The binder covers a largely greasy patch on the helices of the HPr family phosphocarrier protein from a Clostridiaceae bacterium, along with the exposed edge of a neighboring strand. It is a 74-residue minibinder with three helices and a short strand. All structures here are computed, as is every judgment of whether binding rises, falls or holds; nothing is measured.

Target: MQRCQILLSSIERVKNFVRLVNQYPGQISIVSGPYVVDAKSIMGIFSLNLNEPVTVEMRDDVPAELMERLAPFSICQNNPDQQA

Starting binder: MSKEELKKDFEELRTLFREIIDSDDEEEEERLYRRFLRTFDRIERLIKKYPNDEEIKEIARKEFEKISLRKREQ

The predicted pose of the binder on its target:
């Protein structure tokens, strides 16, 4: 299983994310706080707190290329090399 | 009645969802989405207020299933 953190801080970003994940087979979930939602369900995603990062979980049946295509939604973490 | 309020709140969520999807105006989308979140928060509070009410739990379970959302289990 692969995981990444994303930020979907606008309705447009949510719409684009859902369009992207619907191009791929397999089980893709979003985890936020106490909730798990199917990443292909835009209404379920709207119910999450989108002002904070959420975790995308991709099961083994999801093509690995999706992880690369999620890069535009991925949050930037502190880069230790830049601070060091 | 609490269960009727809960059903109405879920109906409002669905109405707001459709309006958000159909909107072309970013500011209108943001206003509608804030109402959506407030309605969802009201739903959460109703469910928490009646943790032992099996009818409320069943309504919530069915409605969350319709939008592919579930709570993580203990």
């Amino acid at each position: 299983m692969q995981r990444c953190q994303i930020l979907l801080s606008s309705i447009e970003r949510v719409k684009n994310f859902v369009r992207l994940v619907n191009q791929y087979p397999g089980q893709i979930s979003i985890v936020s706080g106490p909730y798990v939602v199917d990443a292909k369900s835009i209404m379920g995603i709207f119910s999450l707190n989108l002002n904070e990062p959420v975790t995308v979980e991709m099961r083994d049946d999801v093509p690995a290329e999706l992880m690369e295509r999620l890069a535009p939604f991925s949050i930037c973490q502190n880069n230790p090399d830049q601070q060091a | 009645m609490s269960k009727e309020e809960l059903k109405k709140d879920f109906e409002e969520l669905r109405t707001l969802f459709r309006e958000i999807i159909d909107s072309d105006d970013e500011e209108e989308e943001e206003r509608l989405y804030r109402r959506f979140l407030r309605t969802f928060d009201r739903i959460e509070r109703l469910i928490k207020k009646y943790p032992n009410d099996e009818e409320i739990k069943e309504i919530a379970r069915k409605e969350f299933e319709k939008i592919s959302l579930r709570k993580r289990e203990q």

Swaps always refer to the binder. Each variant is built on and compared with the template, the best design so far.

## Positions 20 and 33

Binder residues I20 and Y33 both rest on the target's I11 and F46. Y33 also touches target L50 and hydrogen-bonds to the backbone of F46 and L48. Does I20V+Y33A bind more strongly than the starting design?

No, predicted binding weakens sharply, and no reliable binding arrangement emerges. Shrinking both side chains probably leaves the greasy patch poorly covered.

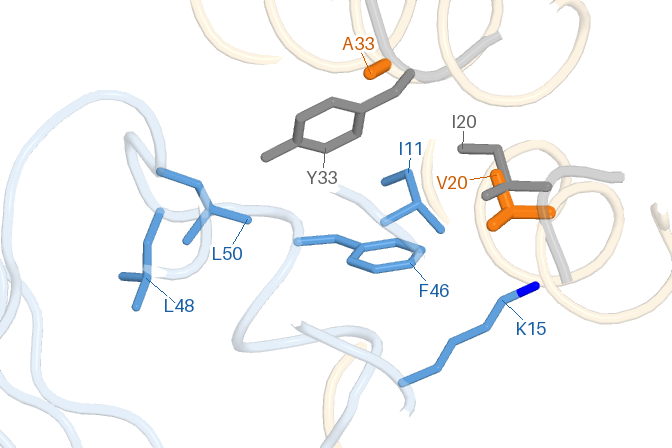
I20V+Y33A overlaid on the template's pose near target I11 and F46, with old side chains gray, new ones orange and target residues blue. Dashes in these pictures mark polar contacts in a single prediction; the text goes by what most predictions agree on, which may be fewer bonds.

## Positions 17, 69 and 71

The binder's F17 lies against target I42, M43 and F46, while L69 and K71 lean on target Y35. Should we expect F17R+L69R+K71R to leave binding intact, or change it?

Change it for the worse, by prediction. R69 gains hydrogen bonds to the target's Y35 and S47 backbone, but R17 loses target I42. Placing a charge among hydrophobic residues may cost more than those bonds repay.

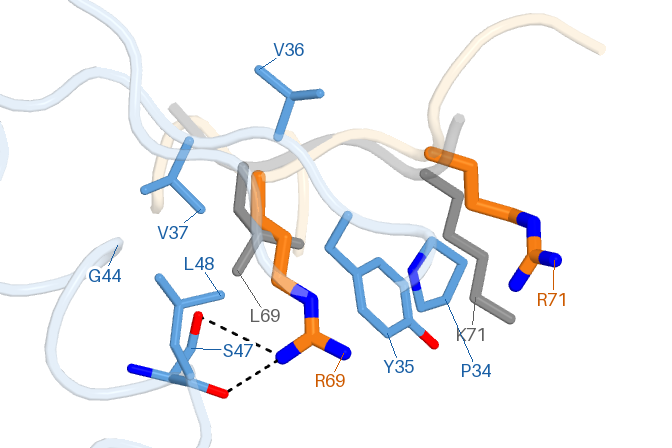
L69R and K71R beside target Y35, V37 and S47.

## Positions 40 and 67

Binder F40 covers target Y35 and S47. I67 sits against target M43 and G44, its backbone bonded to S41. What's the verdict on F40A+I67N?

Unfavorable: predicted binding is far weaker, with no dependable placement on the target. Removing a ring and making an isoleucine polar plausibly sacrifices too much hydrophobic contact.

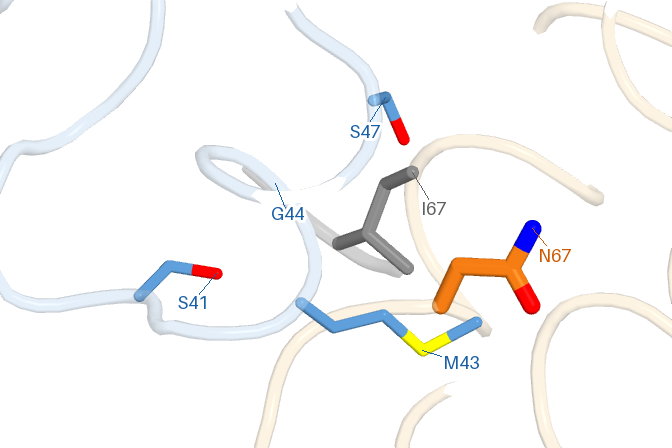
I67N overlaid on the template's pose near target S41, M43 and G44.

## Positions 33 and 72

Binder Y33 spans target I11, F46 and L50. R72 touches target V31, P34 and V36 and bonds to the G33 and P34 backbone. Does Y33V+R72Y strengthen binding?

No, modelled binding falls steeply and the docking becomes uncertain. Valine may be too short to replace Y33, though Y72 could share the blame.

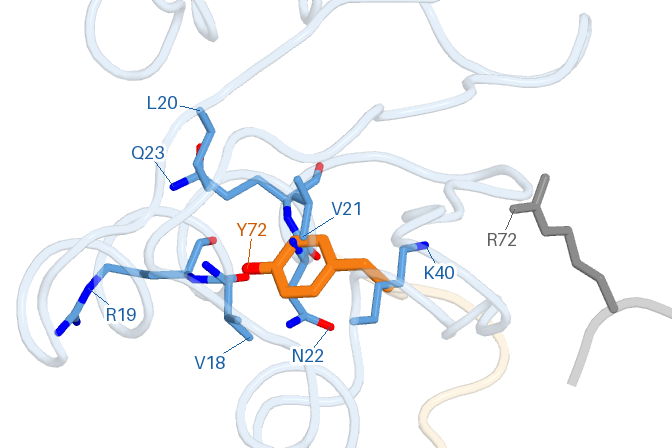
R72Y overlaid on the template's pose, with target V18 through Q23 and K40.

## Positions 68 and 69

Binder S68 pairs backbone to backbone with target D38, and L69 touches target Y35. Does S68G+L69M preserve binding or alter it?

It alters it, much for the better in the prediction. G68 keeps the backbone bond, while M69 reaches target V37 and S47 as well as Y35. Flexible methionine seems to fill the space between strand and helix, perhaps helped by glycine's backbone freedom. This variant becomes the template.

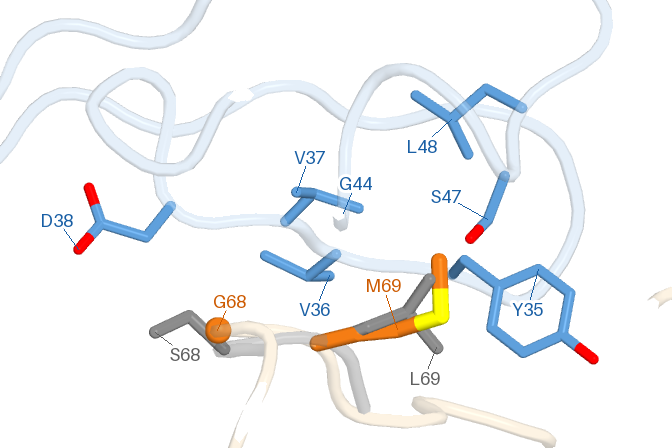
S68G+L69M near target Y35, V37, D38 and S47.

## Positions 17, 36 and 64

Binder F17 and F36 share target M43 and F46, and F64 now touches target Y35. What's the verdict on F17Y+F36Y+F64K?

Unfavorable: computed binding is much weaker. Both tyrosines keep the old contacts, and Y36 adds hydrogen bonds to the target's M43 backbone and S47, but K64 lets go of Y35. That loss, or the cost of burying hydroxyls, may be responsible.

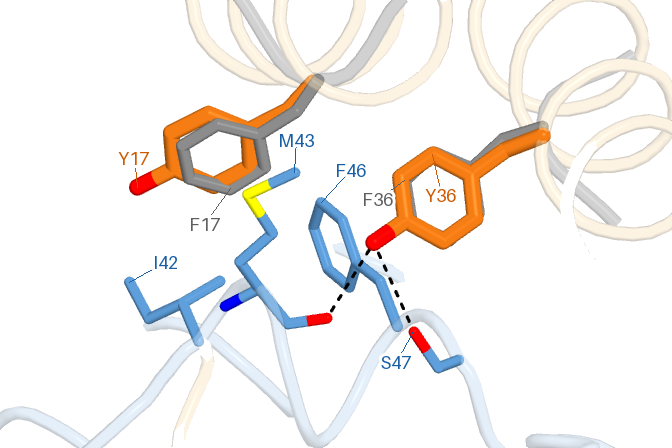
F17Y and F36Y against target I42, M43, F46 and S47.

## Positions 17, 21 and 68

Binder F17 and I21 both meet target F46, and G68 bonds to the backbone of target D38. Does F17W+I21Y+G68N improve on the template?

No, predicted binding drops heavily, leaving no convincing complex. Two bulkier rings may crowd the patch, or the loop may miss its glycine.

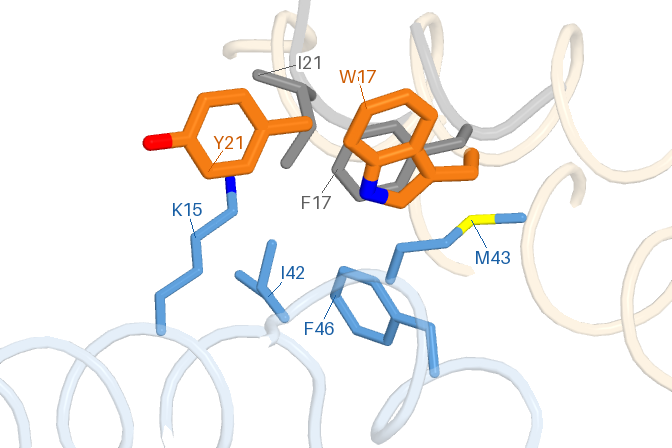
F17W and I21Y near target I42, M43 and F46.

## Positions 21 and 72

Binder I21 touches target F46, while R72 contacts target V36 and bonds to the P34 backbone. Should we expect I21F+R72K to leave binding intact?

No, the prediction changes for the worse. K72 keeps arginine's contacts and adds others, including a bond to the target's G33 backbone. F21 shifts from target F46 to I42, making the rigid ring the likelier problem.

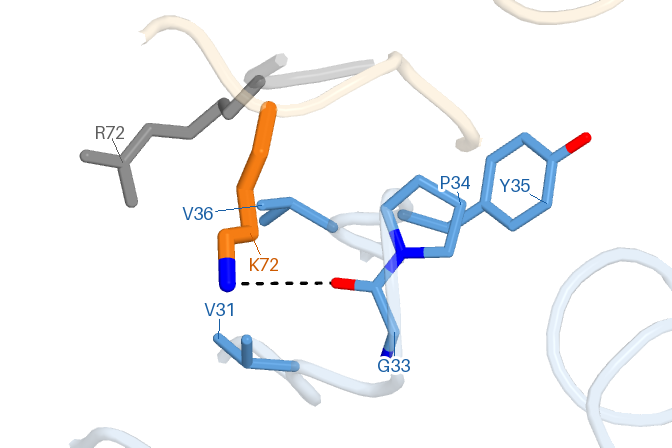
R72K beside target V31, G33, P34 and V36.

## Positions 14, 44 and 67

Binder R14 and I67 both rest on target M43, and E44 hydrogen-bonds to target Y35. How does R14F+E44G+I67V fare?

Unfavorably: expected binding is far weaker, and the binder finds no trustworthy position. Glycine removes a hydrogen-bond partner and may loosen the second helix, but the three effects cannot be separated.

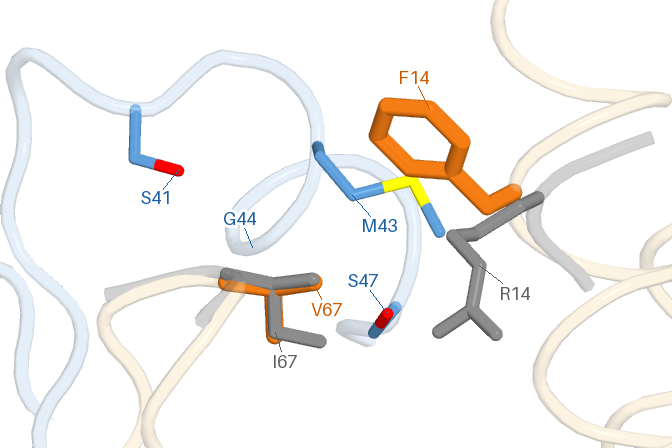
R14F and I67V near target S41, M43 and G44.

## Positions 37, 67 and 72

Binder L37 only grazes target F46, S47 and L48. I67 lies on target M43 and G44, and R72 meets target P34 and V36. Does L37Q+I67M+R72K bring stronger binding?

Yes, predicted binding strengthens. Q37, M67 and K72 gain hydrogen bonds to the target backbone at L48, G44 and G33 respectively, M67 through its own backbone. Together these apparently outweigh a few losses around target I11 and F46. This variant is the new template.

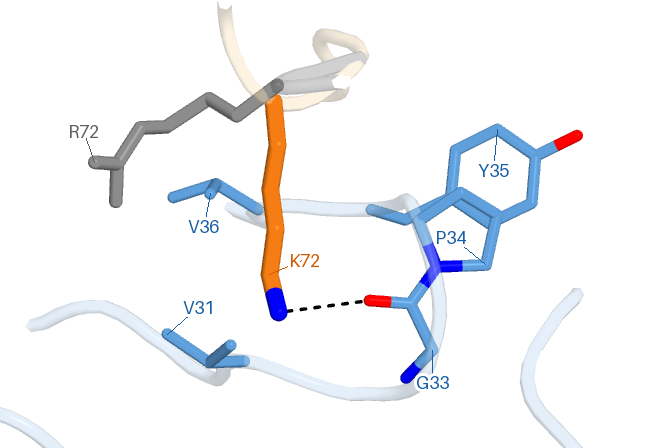
R72K near target G33, P34 and V36.

## Positions 16, 36 and 71

Binder L16 has no lasting target contact, F36 covers target M43, F46 and S47, and K71 touches target Y35. Does L16N+F36L+K71R leave binding intact, or change it?

It changes it for the worse in the model. N16 stays clear of the target and R71 keeps Y35, but L36 retains only F46. Leucine seems too small for this space.

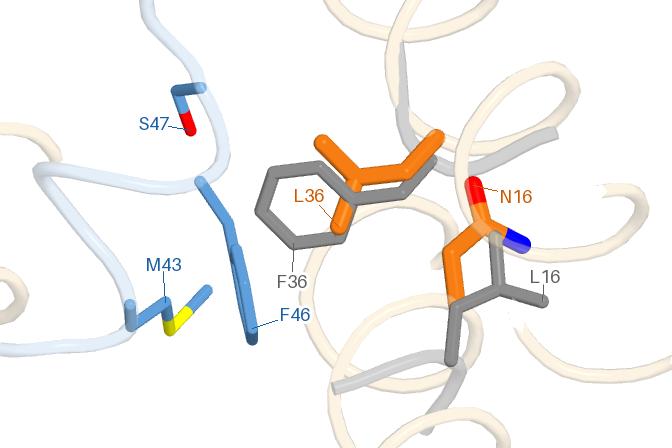
L16N and F36L, with target M43, F46 and S47.

## Positions 16, 24 and 47

Binder L16, D24 and I47 make no steady contact with the target. What's the verdict on L16N+D24S+I47V?

Indifferent: predicted binding shows no real change, and the template stays. The replacements also remain off the interface, which probably explains the tolerance.

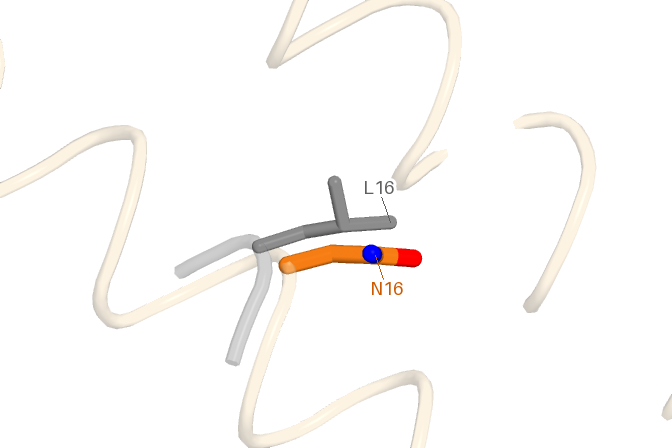
L16N, with no target residue near enough to draw.

## Positions 33, 40 and 52

Binder Y33 rests on target I11 and F46, and F40 on target Y35 and S47; N52 lies off the interface. Does Y33L+F40A+N52P strengthen binding?

No, computed binding weakens greatly. L33 keeps both partners and P52 gains none, but A40 merely brushes target S47. Binder F64 and M69 lose contacts too, suggesting that the F40 ring supports its neighbors.

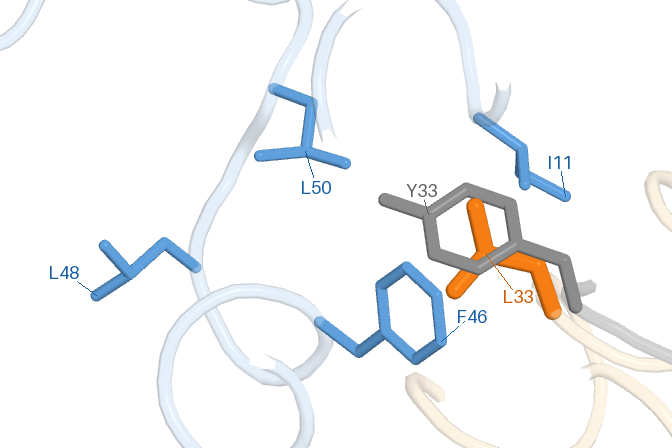
Y33L near target I11 and F46.

## Positions 49 and 71

Binder K49 has no regular target partner, and K71 leans on target Y35. Should we expect K49A+K71R to shift binding?

No, predicted binding is left intact, and the template is retained. A49 stays off the target, while R71 adds target P34 to Y35. Either long, basic side chain appears to serve here.

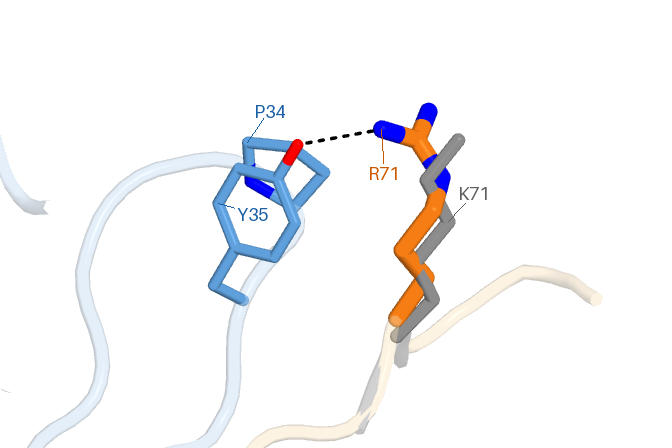
K71R beside target P34 and Y35.

## Positions 36 and 71

Binder F36 spans target M43, F46 and S47, and K71 touches target Y35. What's the verdict on F36L+K71R?

Unfavorable: predicted binding is weaker. L36 again loses target M43 and S47, and new bonds from binder Y33 and Q37 to the target backbone do not compensate. Since K71R was tolerated alongside K49A, the missing ring is the likely cause.

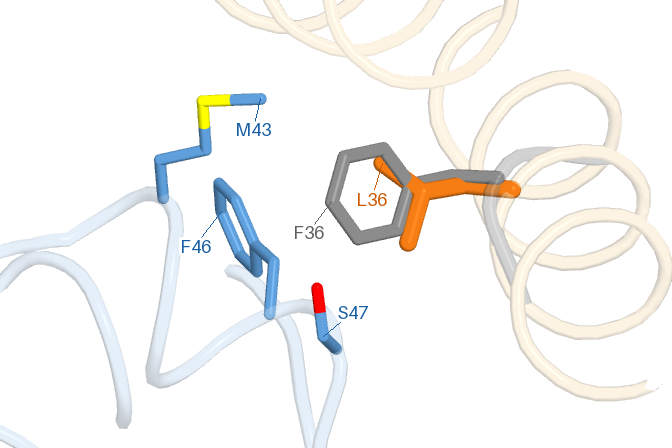
F36L near target M43, F46 and S47.

## Positions 8, 21 and 71

Binder K8 is off the interface, I21 now touches target I42, and K71 meets target Y35. Does K8R+I21M+K71R bind more strongly than the template?

No; predicted binding roughly matches it, so the swaps are not kept. R8 gains no partner, M21 adds target K15 and F46, and R71 adds target P34 and a hydrogen bond to Y35. Why these extra contacts bring no benefit is unclear.

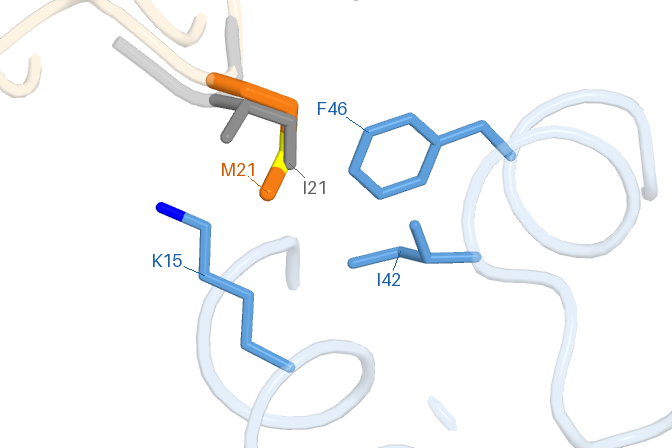
I21M near target K15, I42 and F46.

## What the target wants

The best design carries L37Q+I67M+S68G+L69M+R72K and is predicted to bind far better than the start, with a confidently modelled interface.

Final binder: MSKEELKKDFEELRTLFREIIDSDDEEEEERLYRRFQRTFDRIERLIKKYPNDEEIKEIARKEFEKMGMRKKEQ

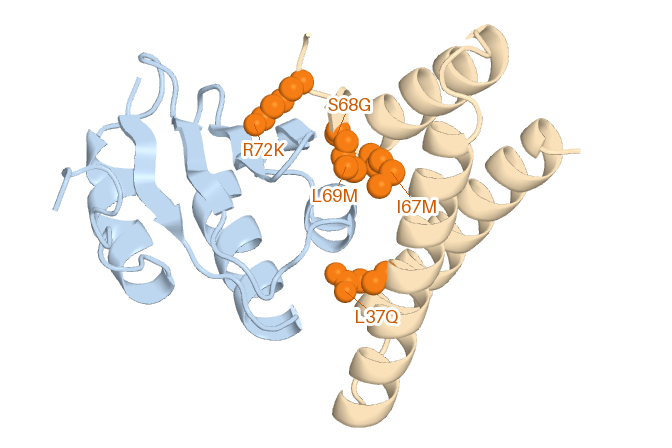
The final complex, with target pale blue, binder pale orange and changed side chains as orange spheres.

Over the target's helices, the predictions favor large hydrophobic side chains: binder F17 and F36 on M43 and F46, Y33 on I11 and F46, and F40 bridging S47 and Y35. Position 21 accepts isoleucine or methionine. Around the rim, binder E29 forms a salt bridge with target K15, E44 bonds to target Y35, and Q37 to the target's L48 backbone.

Along the target's strand, they favor backbone pairing from binder positions 68, 70 and 72, with glycine at 68, methionines at 67 and 69, and long basic residues at 71 and 72.

Although swaps were only tested in combination, the predictions argue against shrinking binder positions 33, 36 or 40, making 17 charged or bulkier, or placing a ring at 21. They also discourage trading hydrophobic cover for extra hydrogen bonds.